# Fitting a helical minibinder to a WYL domain-containing protein

A binder at this site had to cover nonpolar side chains while accommodating the charges around them. The target, a WYL domain-containing protein from Coriobacteriales (possibly just one domain of it), presented a mostly helical surface with aromatic and small hydrophobic residues, several arginines and some acidic groups. All structures and binding outcomes here were computed predictions, not experimental measurements.

Target sequence: MRGLVAEEVECRRPWRFEIEFDEGKAAPHGTTADELYDRVGAFVEPYGNVRVARGTWQVCEGADEFRAQPVALARLVRERWVMQSVRAITYCEDGVEGDYLDVVRRVSPRLICD

Starting binder: MSKKKKKASREVLREVVRVLPHKVLNRDSPESLRAEYRALLKKYGDVLDEEQIKTIATAARDLIKELEQ

Folding the sequences together gives this model.
């Protein structure tokens, strides 16, 4: 019992993403990075996320992680106000980190603004 | 589940989790989205367990439902 249960319990972390905005890209559009982070929160929190740092959202306890993270991110990056000013988006899934903008470049390249 | 199959199913799940929402949002036809979903299951159905298939099916249904509303 110990080896089977311990392996599955030991490695589970809430999925999260981090987004960073470039102040130089935001200023020409009349926004600050803080305003952009607030808008991101308003966008992704209804999908089942909670803000845990300035640019970081994590799946809420009991929420559907596939809706909260991959679905929300895929919709978020279709927003021009995001892609106009974004510097980086990092996802973290069970301790494995990745560059989300690489995903966008591969599967939805028309959304990339640079 | 074998070690090789467990690793392959994790890799498939990560691909579906990150890519499927983009494929859904990039297409406007519910029929083409269902075909894409079936193609993924056909390609990877031998390496995914029942719980993983249920998770993928739920995510795909939620995305299709949003398009149809």
């Amino acid at each position: 019992m110990r080896g089977l249960v311990a392996e599955e319990v030991e490695c589970r972390r809430p999925w999260r993403f981090e987004i960073e905005f470039d102040e130089g890209k935001a200023a020409p559009h009349g926004t600050t990075a803080d305003e952009l982070y607030d808008r991101v929160g308003a966008f992704v929190e209804p999908y089942g996320n909670v803000r845990v740092a300035r640019g970081t959202w994590q799946v809420c306890e009991g929420a559907d992680e596939f809706r909260a993270q991959p679905v929300a991110l895929a919709r978020l990056v279709r927003e021009r106000w995001v892609m106009q000013s974004v510097r980086a988006i990092t996802y973290c899934e069970d301790g494995v980190e990745g560059d989300y903008l690489d995903v966008v470049r591969r599967v939805s390249p028309r959304l990339i603004c640079d | 589940m074998s070690k090789k199959k467990k690793k392959a199913s994790r890799e498939v799940l990560r691909e579906v989790v990150r890519v499927l929402p983009h494929k859904v949002l990039n297409r406007d036809s519910p029929e083409s989205l269902r075909a894409e979903y079936r193609a993924l299951l056909k390609k990877y159905g031998d390496v995914l367990d029942e719980e993983q298939i249920k998770t993928i099916a739920t995510a795909a249904r939620d995305l299709i439902k949003e398009l149809e509303q």

The 69-residue minibinder met the target with its first and third helices. Each candidate was built from the working design, the best so far, and compared with it.

## The face of helix 1

The first swap was N26A. At the end of binder helix 1, N26 hydrogen-bonded to target R78, S108 and R110 and to the backbone of V107. The calculation disfavored the change, and no reliable pose emerged. Alanine has no amide for those bonds, so this end of the helix may have lost an anchor.

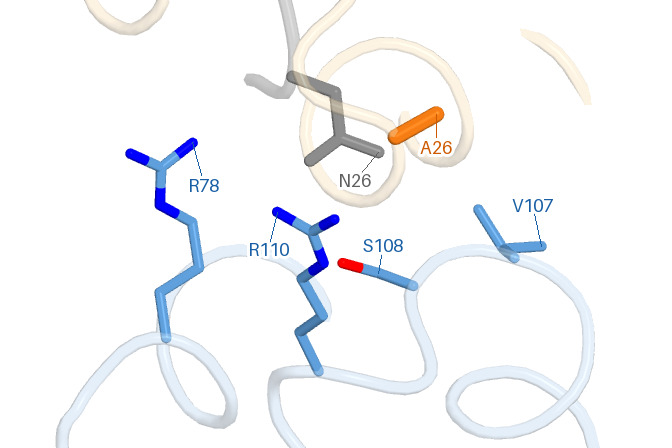
N26A near target R78, V107, S108 and R110, with the old side chain gray, the new one orange and target residues blue. Dashes in these pictures mark polar contacts in a single prediction; the text follows the consensus of the predictions, so the two can differ.

Near the other end of the helix, L13Y replaced a leucine resting on target F66. The predicted effect was neutral, and leucine stayed. Tyrosine lay against target W15 and hydrogen-bonded to D94, while binder R18 lost its hydrogen bond to target Y91. The contacts gained and surrendered seemed to balance.

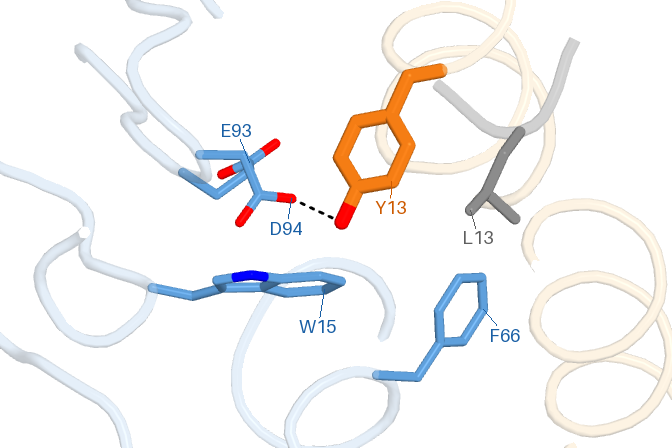
L13Y with target W15, F66, E93 and D94.

R18Y removed a helix 1 arginine that touched target Y91 and V103, hydrogen-bonded to Y91 and formed a salt bridge with E93. Again the calculation showed little preference, and the swap was not kept. The ring packed against target P70, Y91 and Y100, and binder R10 took up a salt bridge with E93. Together these probably compensated for the arginine.

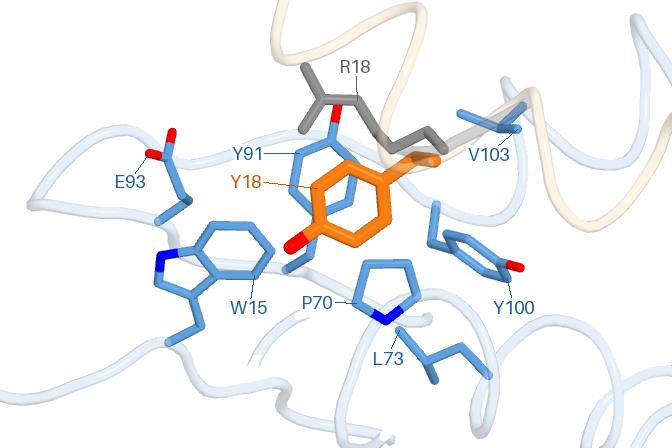
R18Y among target P70, Y91, E93, Y100 and V103.

V24Y enlarged a residue late in helix 1 that had no consistent contact with the target. It brought a predicted gain and became the working design. Tyrosine reached target A74, R75 and R78, where its ring could cover a methyl group and the long arginine side chains. That added surface was the likely benefit, although the pose also shifted: binder R10 paired with target E65, and binder E15 parted from target R106.

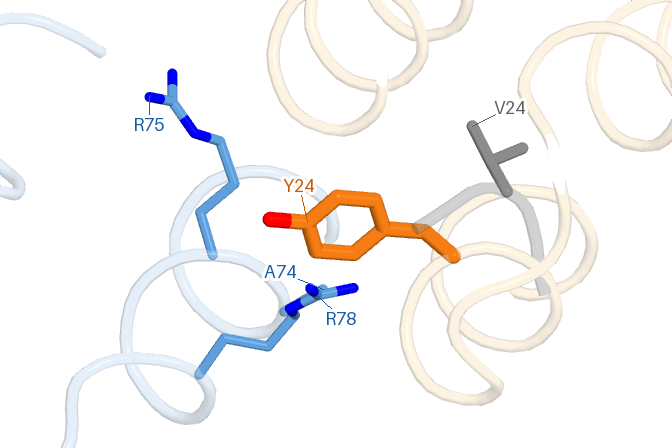
V24Y beside target A74, R75 and R78.

## Around target R67 and R78

The next candidate combined R27G and D62E. Binder R27, in the loop after helix 1, lay against the like-charged target R78, while D62 in helix 3 by now formed a salt bridge with target R67. The pair was favored by the calculation, and both swaps were carried forward. Glycine only grazed R78, and glutamate kept the bridge. Less repulsion or a longer acidic reach could have been responsible, but neither swap was tested alone.

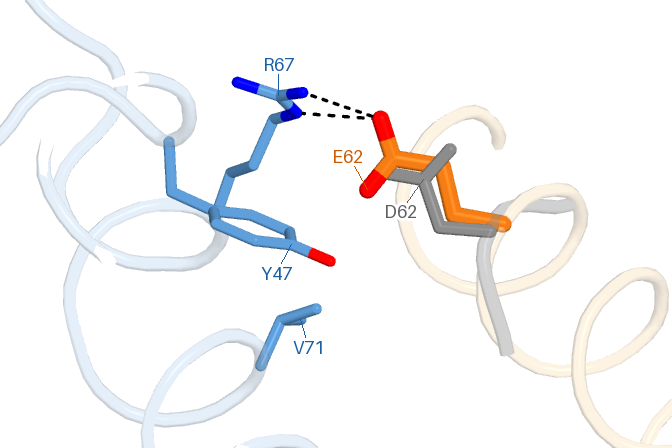
D62E with target Y47, R67 and V71.

E62F then put an aromatic ring in place of the glutamate paired with target R67. A large predicted loss followed, so glutamate remained. Phenylalanine still lay against R67, but the salt bridge was gone, and binder P21 lost touch with target V71. Packing on this arginine was apparently a poor substitute for matching its charge.

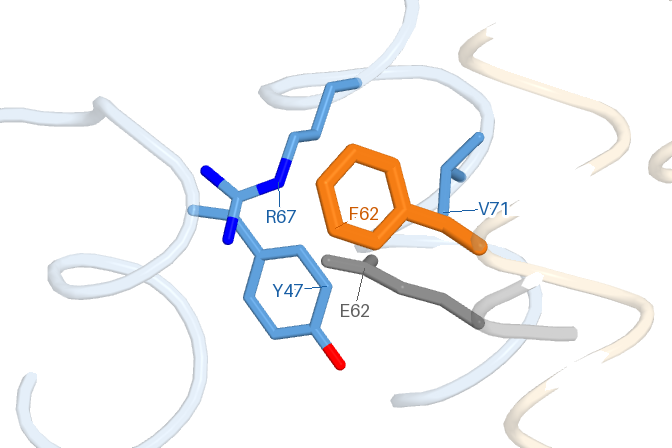
E62F with target Y47, R67 and V71.

Back in helix 1, L25V shortened a residue whose backbone hydrogen-bonded to target R78 and S108. This was expected to help, and it joined the working design. Valine kept the backbone bond to R78 and nestled against target A74, V77 and V107, while binder L13 regained contact with target F66. The compact side chain probably fitted this hydrophobic patch more closely.

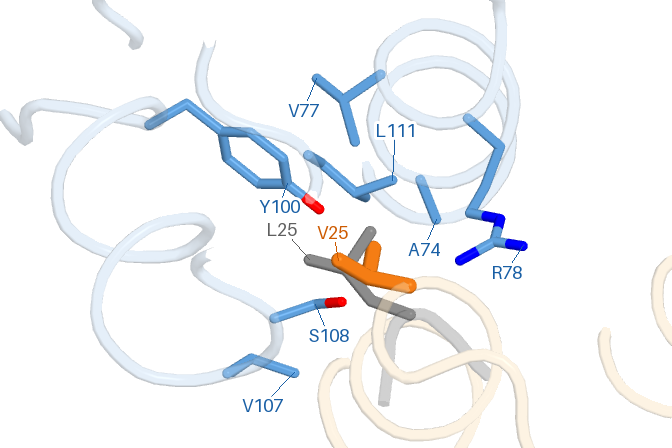
L25V among target A74, V77, R78, V107 and S108.

## The face of helix 3

A59Y introduced a large side chain where alanine only brushed target R67 and V71. The calculation disfavored it, and it was dropped. Tyrosine packed against both residues, so the contacts did not explain the result.

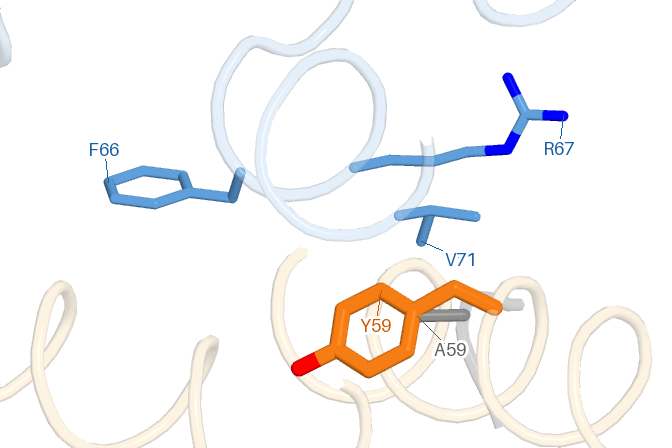
A59Y near target F66, R67 and V71.

Near the binder's C-terminus, E66A removed a glutamate that, in the working design, lay against target R75 and formed a salt bridge with it. The result was a predicted loss. The binder adopted a different pose, with alanine against target F66 and R67, suggesting that the charge pair had helped position helix 3.

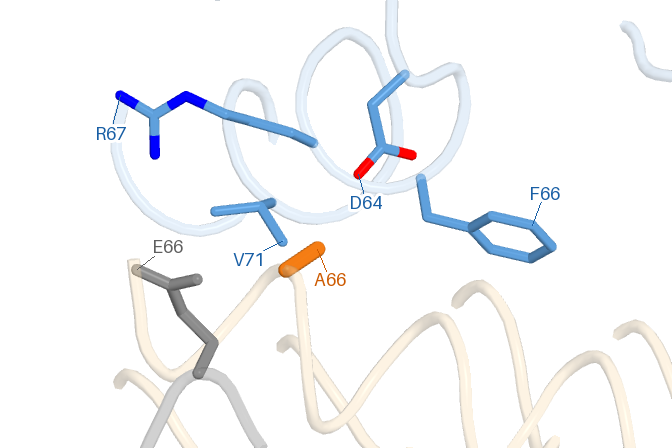
E66A with target D64, F66, R67 and V71, the old binder overlaid on the new pose.

L63I changed only the branching of a side chain that rested on target V71 and R75. It was expected to hurt badly and was discarded. Isoleucine held no lasting contact with the target. Branching closer to the backbone may have kept it from the surface that leucine reached.

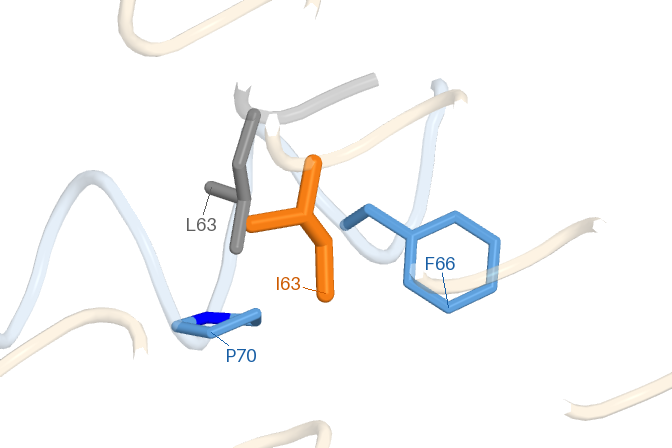
L63I with target F66 and P70, the old binder overlaid on the new pose.

## The middle of helix 1 and the adjoining loop

V17I added a carbon to the binder valine touching target F66. Predicted binding was essentially unchanged, and valine was retained. Isoleucine contacted target P70 as well as F66, so there seemed to be room for it but little reward.

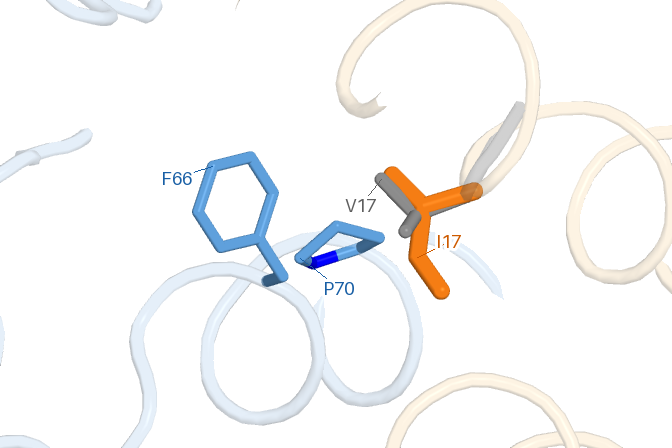
V17I beside target F66 and P70.

P21T and K23A were tried together. Binder P21 sat on target P70, whereas K23 had no regular partner on the target. The calculation strongly disfavored the pair and gave no dependable pose. Losing the proline could have altered both its packing and the shape of the helix, but the lysine swap could also have contributed.

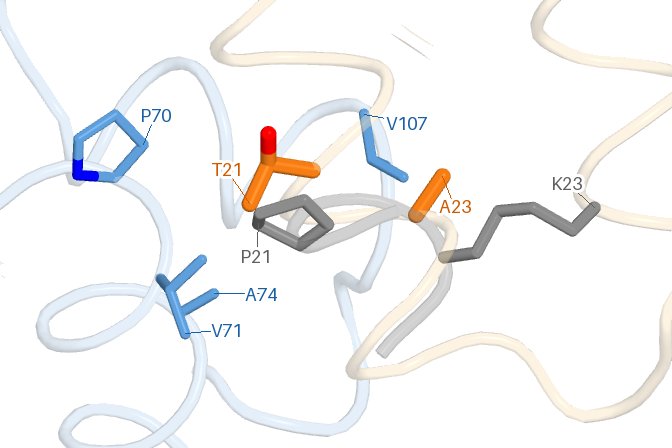
P21T and K23A with target P70, V71, A74 and V107.

Another candidate paired R18W with H22L, replacing the binder's salt bridge to target E93 and a histidine resting on target V103. The predicted loss was large. In a different pose, tryptophan touched target Q69, P70, L73, Y91 and Y100 and hydrogen-bonded to E93, while leucine met A74, V103, V104 and V107. This extensive packing may have come at the expense of the overall fit, though neither swap could be singled out.

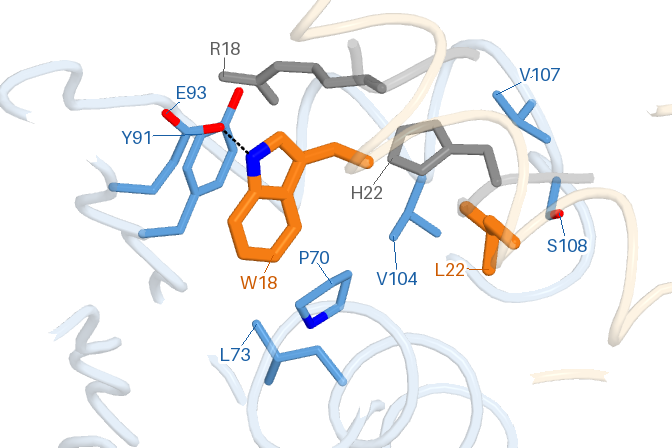
R18W and H22L with target P70, L73, Y91, E93, V104 and V107, the old binder overlaid on the new pose.

In the loop, G27Y added a ring where glycine had only skimmed target R78. This was heavily disfavored by the calculation, which left the pose uncertain. The loop may have needed glycine's backbone freedom, or lacked room for a rigid ring.

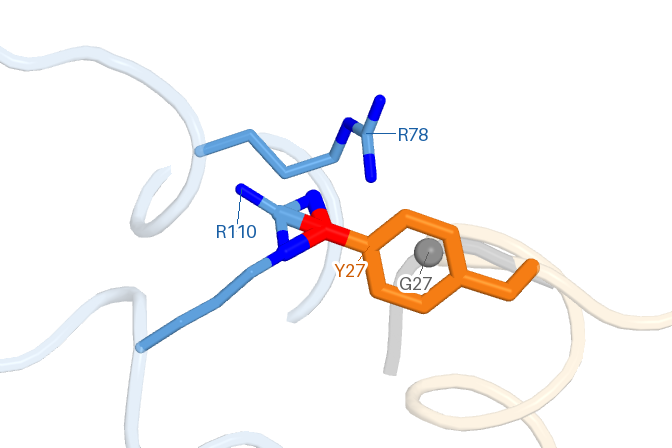
G27Y near target R78 and R110.

## Across both helices

P21L and E62Y changed the binder proline on target P70 and the glutamate that lay along target R67 and paired with its charge. Together they were expected to hurt, and neither was kept. Leucine spread over target P70, V71 and A74, and tyrosine packed on and hydrogen-bonded to R67. That salt bridge disappeared, as did the one between binder R18 and target E93. Lost charge pairing was a plausible cause, as with E62F, but each swap's share remained unknown.

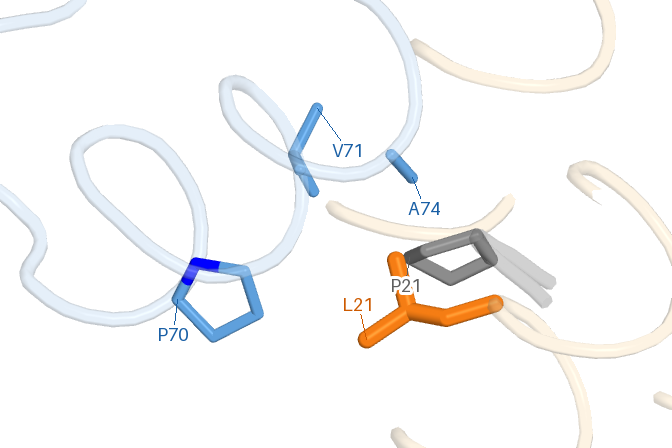
P21L beside target P70, V71 and A74.

R10L and Y24H altered opposite ends of helix 1. Binder R10 formed salt bridges with target E65 and D94 and touched F66, while Y24 covered target A74, R75 and R78. The calculation predicted a steep loss and could not place the binder reliably. Removing the charge at one end and shrinking the ring at the other may have loosened both, although their effects were not separated.

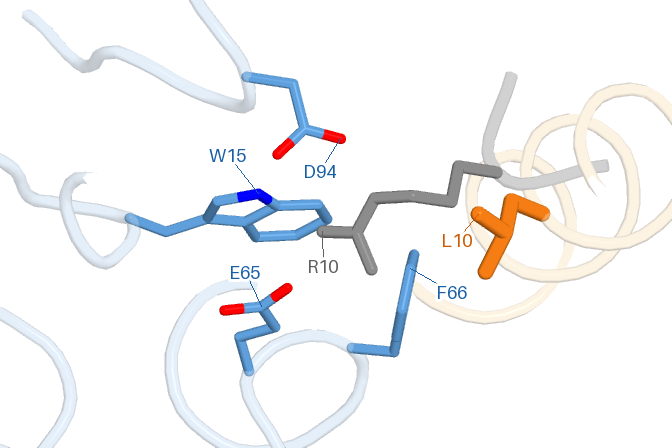
R10L with target W15, E65, F66 and D94, the variant overlaid on the earlier design's pose.

E66S put a small polar residue in place of the helix 3 glutamate paired with target R75. It produced a large predicted loss. The pose changed, with serine hydrogen-bonding to target D64 and touching F66 and R67. Alanine had also landed beside F66 and R67, strengthening the inference that the long acidic side chain held this helix at R75.

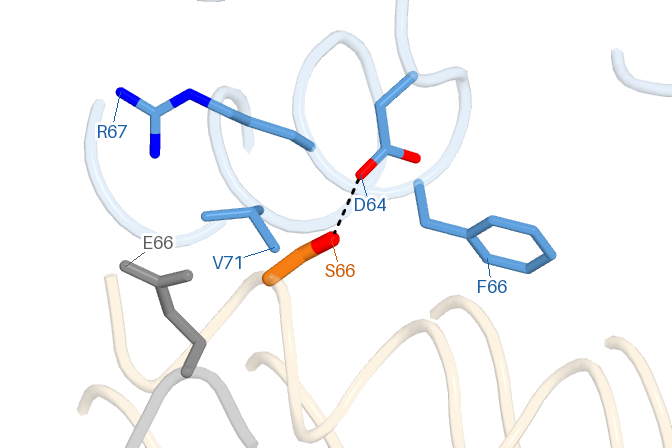
E66S with target D64, F66, R67 and V71, the old binder overlaid on the new pose.

L13E placed a charge where binder leucine touched target F66. The calculation came down firmly against it. Glutamate gave up that packing and sat near the like-charged target E65. Since tyrosine had been tolerated earlier, the trouble was probably an acid in already acidic surroundings.

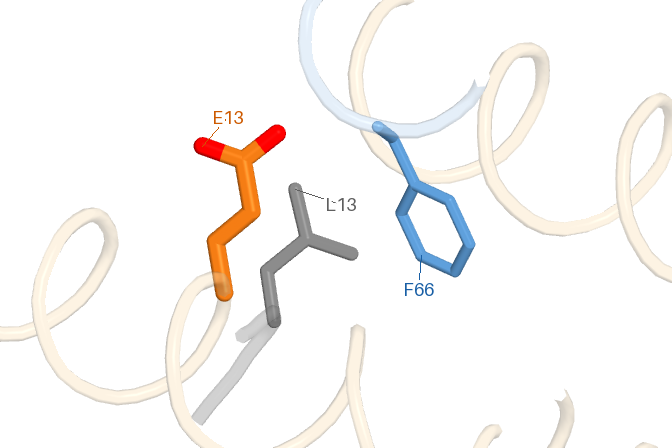
L13E beside target F66.

R18Q and P21K replaced the binder arginine paired with target E93 and the proline on target P70. They were expected to hurt severely and were set aside. Glutamine found no stable partner, lysine still touched P70, and binder R14 left target W15. Unlike the earlier tyrosine at position 18, glutamine offered no packing in return for the salt bridge, but the proline swap could equally have mattered.

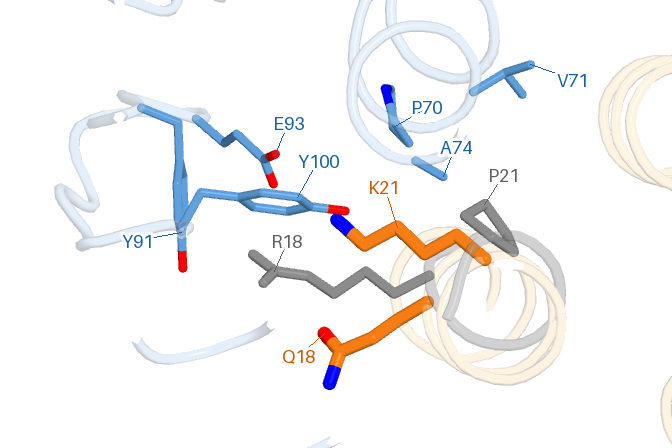
R18Q and P21K with target P70, V71, A74, Y91, E93 and Y100.

## What the target wanted

The best design overall was the one reached with L25V, which also carried V24Y, R27G and D62E. The calculation favored it over the start by a wide margin and modelled its interface with confidence.

Final binder: MSKKKKKASREVLREVVRVLPHKYVNGDSPESLRAEYRALLKKYGDVLDEEQIKTIATAARELIKELEQ

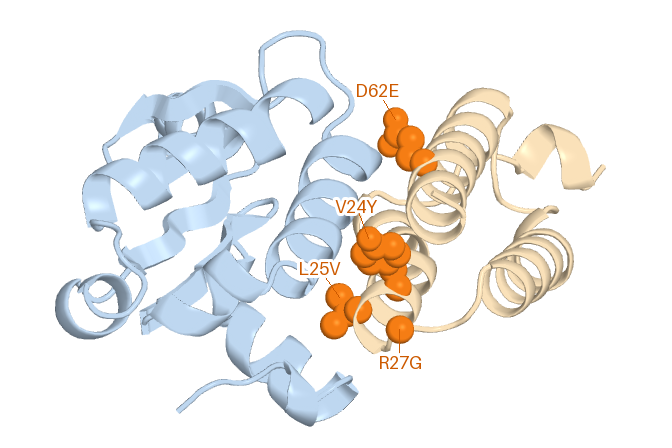
The whole final complex, with the target pale blue, the binder pale orange and side chains differing from the start as orange spheres.

The predictions favored nonpolar contact along helix 1, with a tyrosine at binder position 24 over target A74, R75 and R78, and a compact valine at 25 against A74, V77 and V107. Binder L13 and V17 covered target F66 and tolerated tyrosine and isoleucine, respectively. Binder P21 and H22 rested on target P70 and V103, though neither was varied alone. Asparagine was preferred to alanine at 26, and glycine to tyrosine at 27.

Opposite charges framed this packing. Binder R10, R14 and R18 faced the target's acidic E65, D94 and E93, although tyrosine had served about as well at 18 in the starting design. On helix 3, the predictions favored glutamates at 62 and 66 for target R67 and R75, with leucine at 63 against target V71 and R75.

The changes to avoid, according to the calculation, were an acid at binder position 13, tyrosine at 27 or 59, isoleucine at 63, and loss of either of those helix 3 glutamates. Added bulk was favored at position 24, where it reached unused surface, but not where it displaced a helix 3 salt bridge.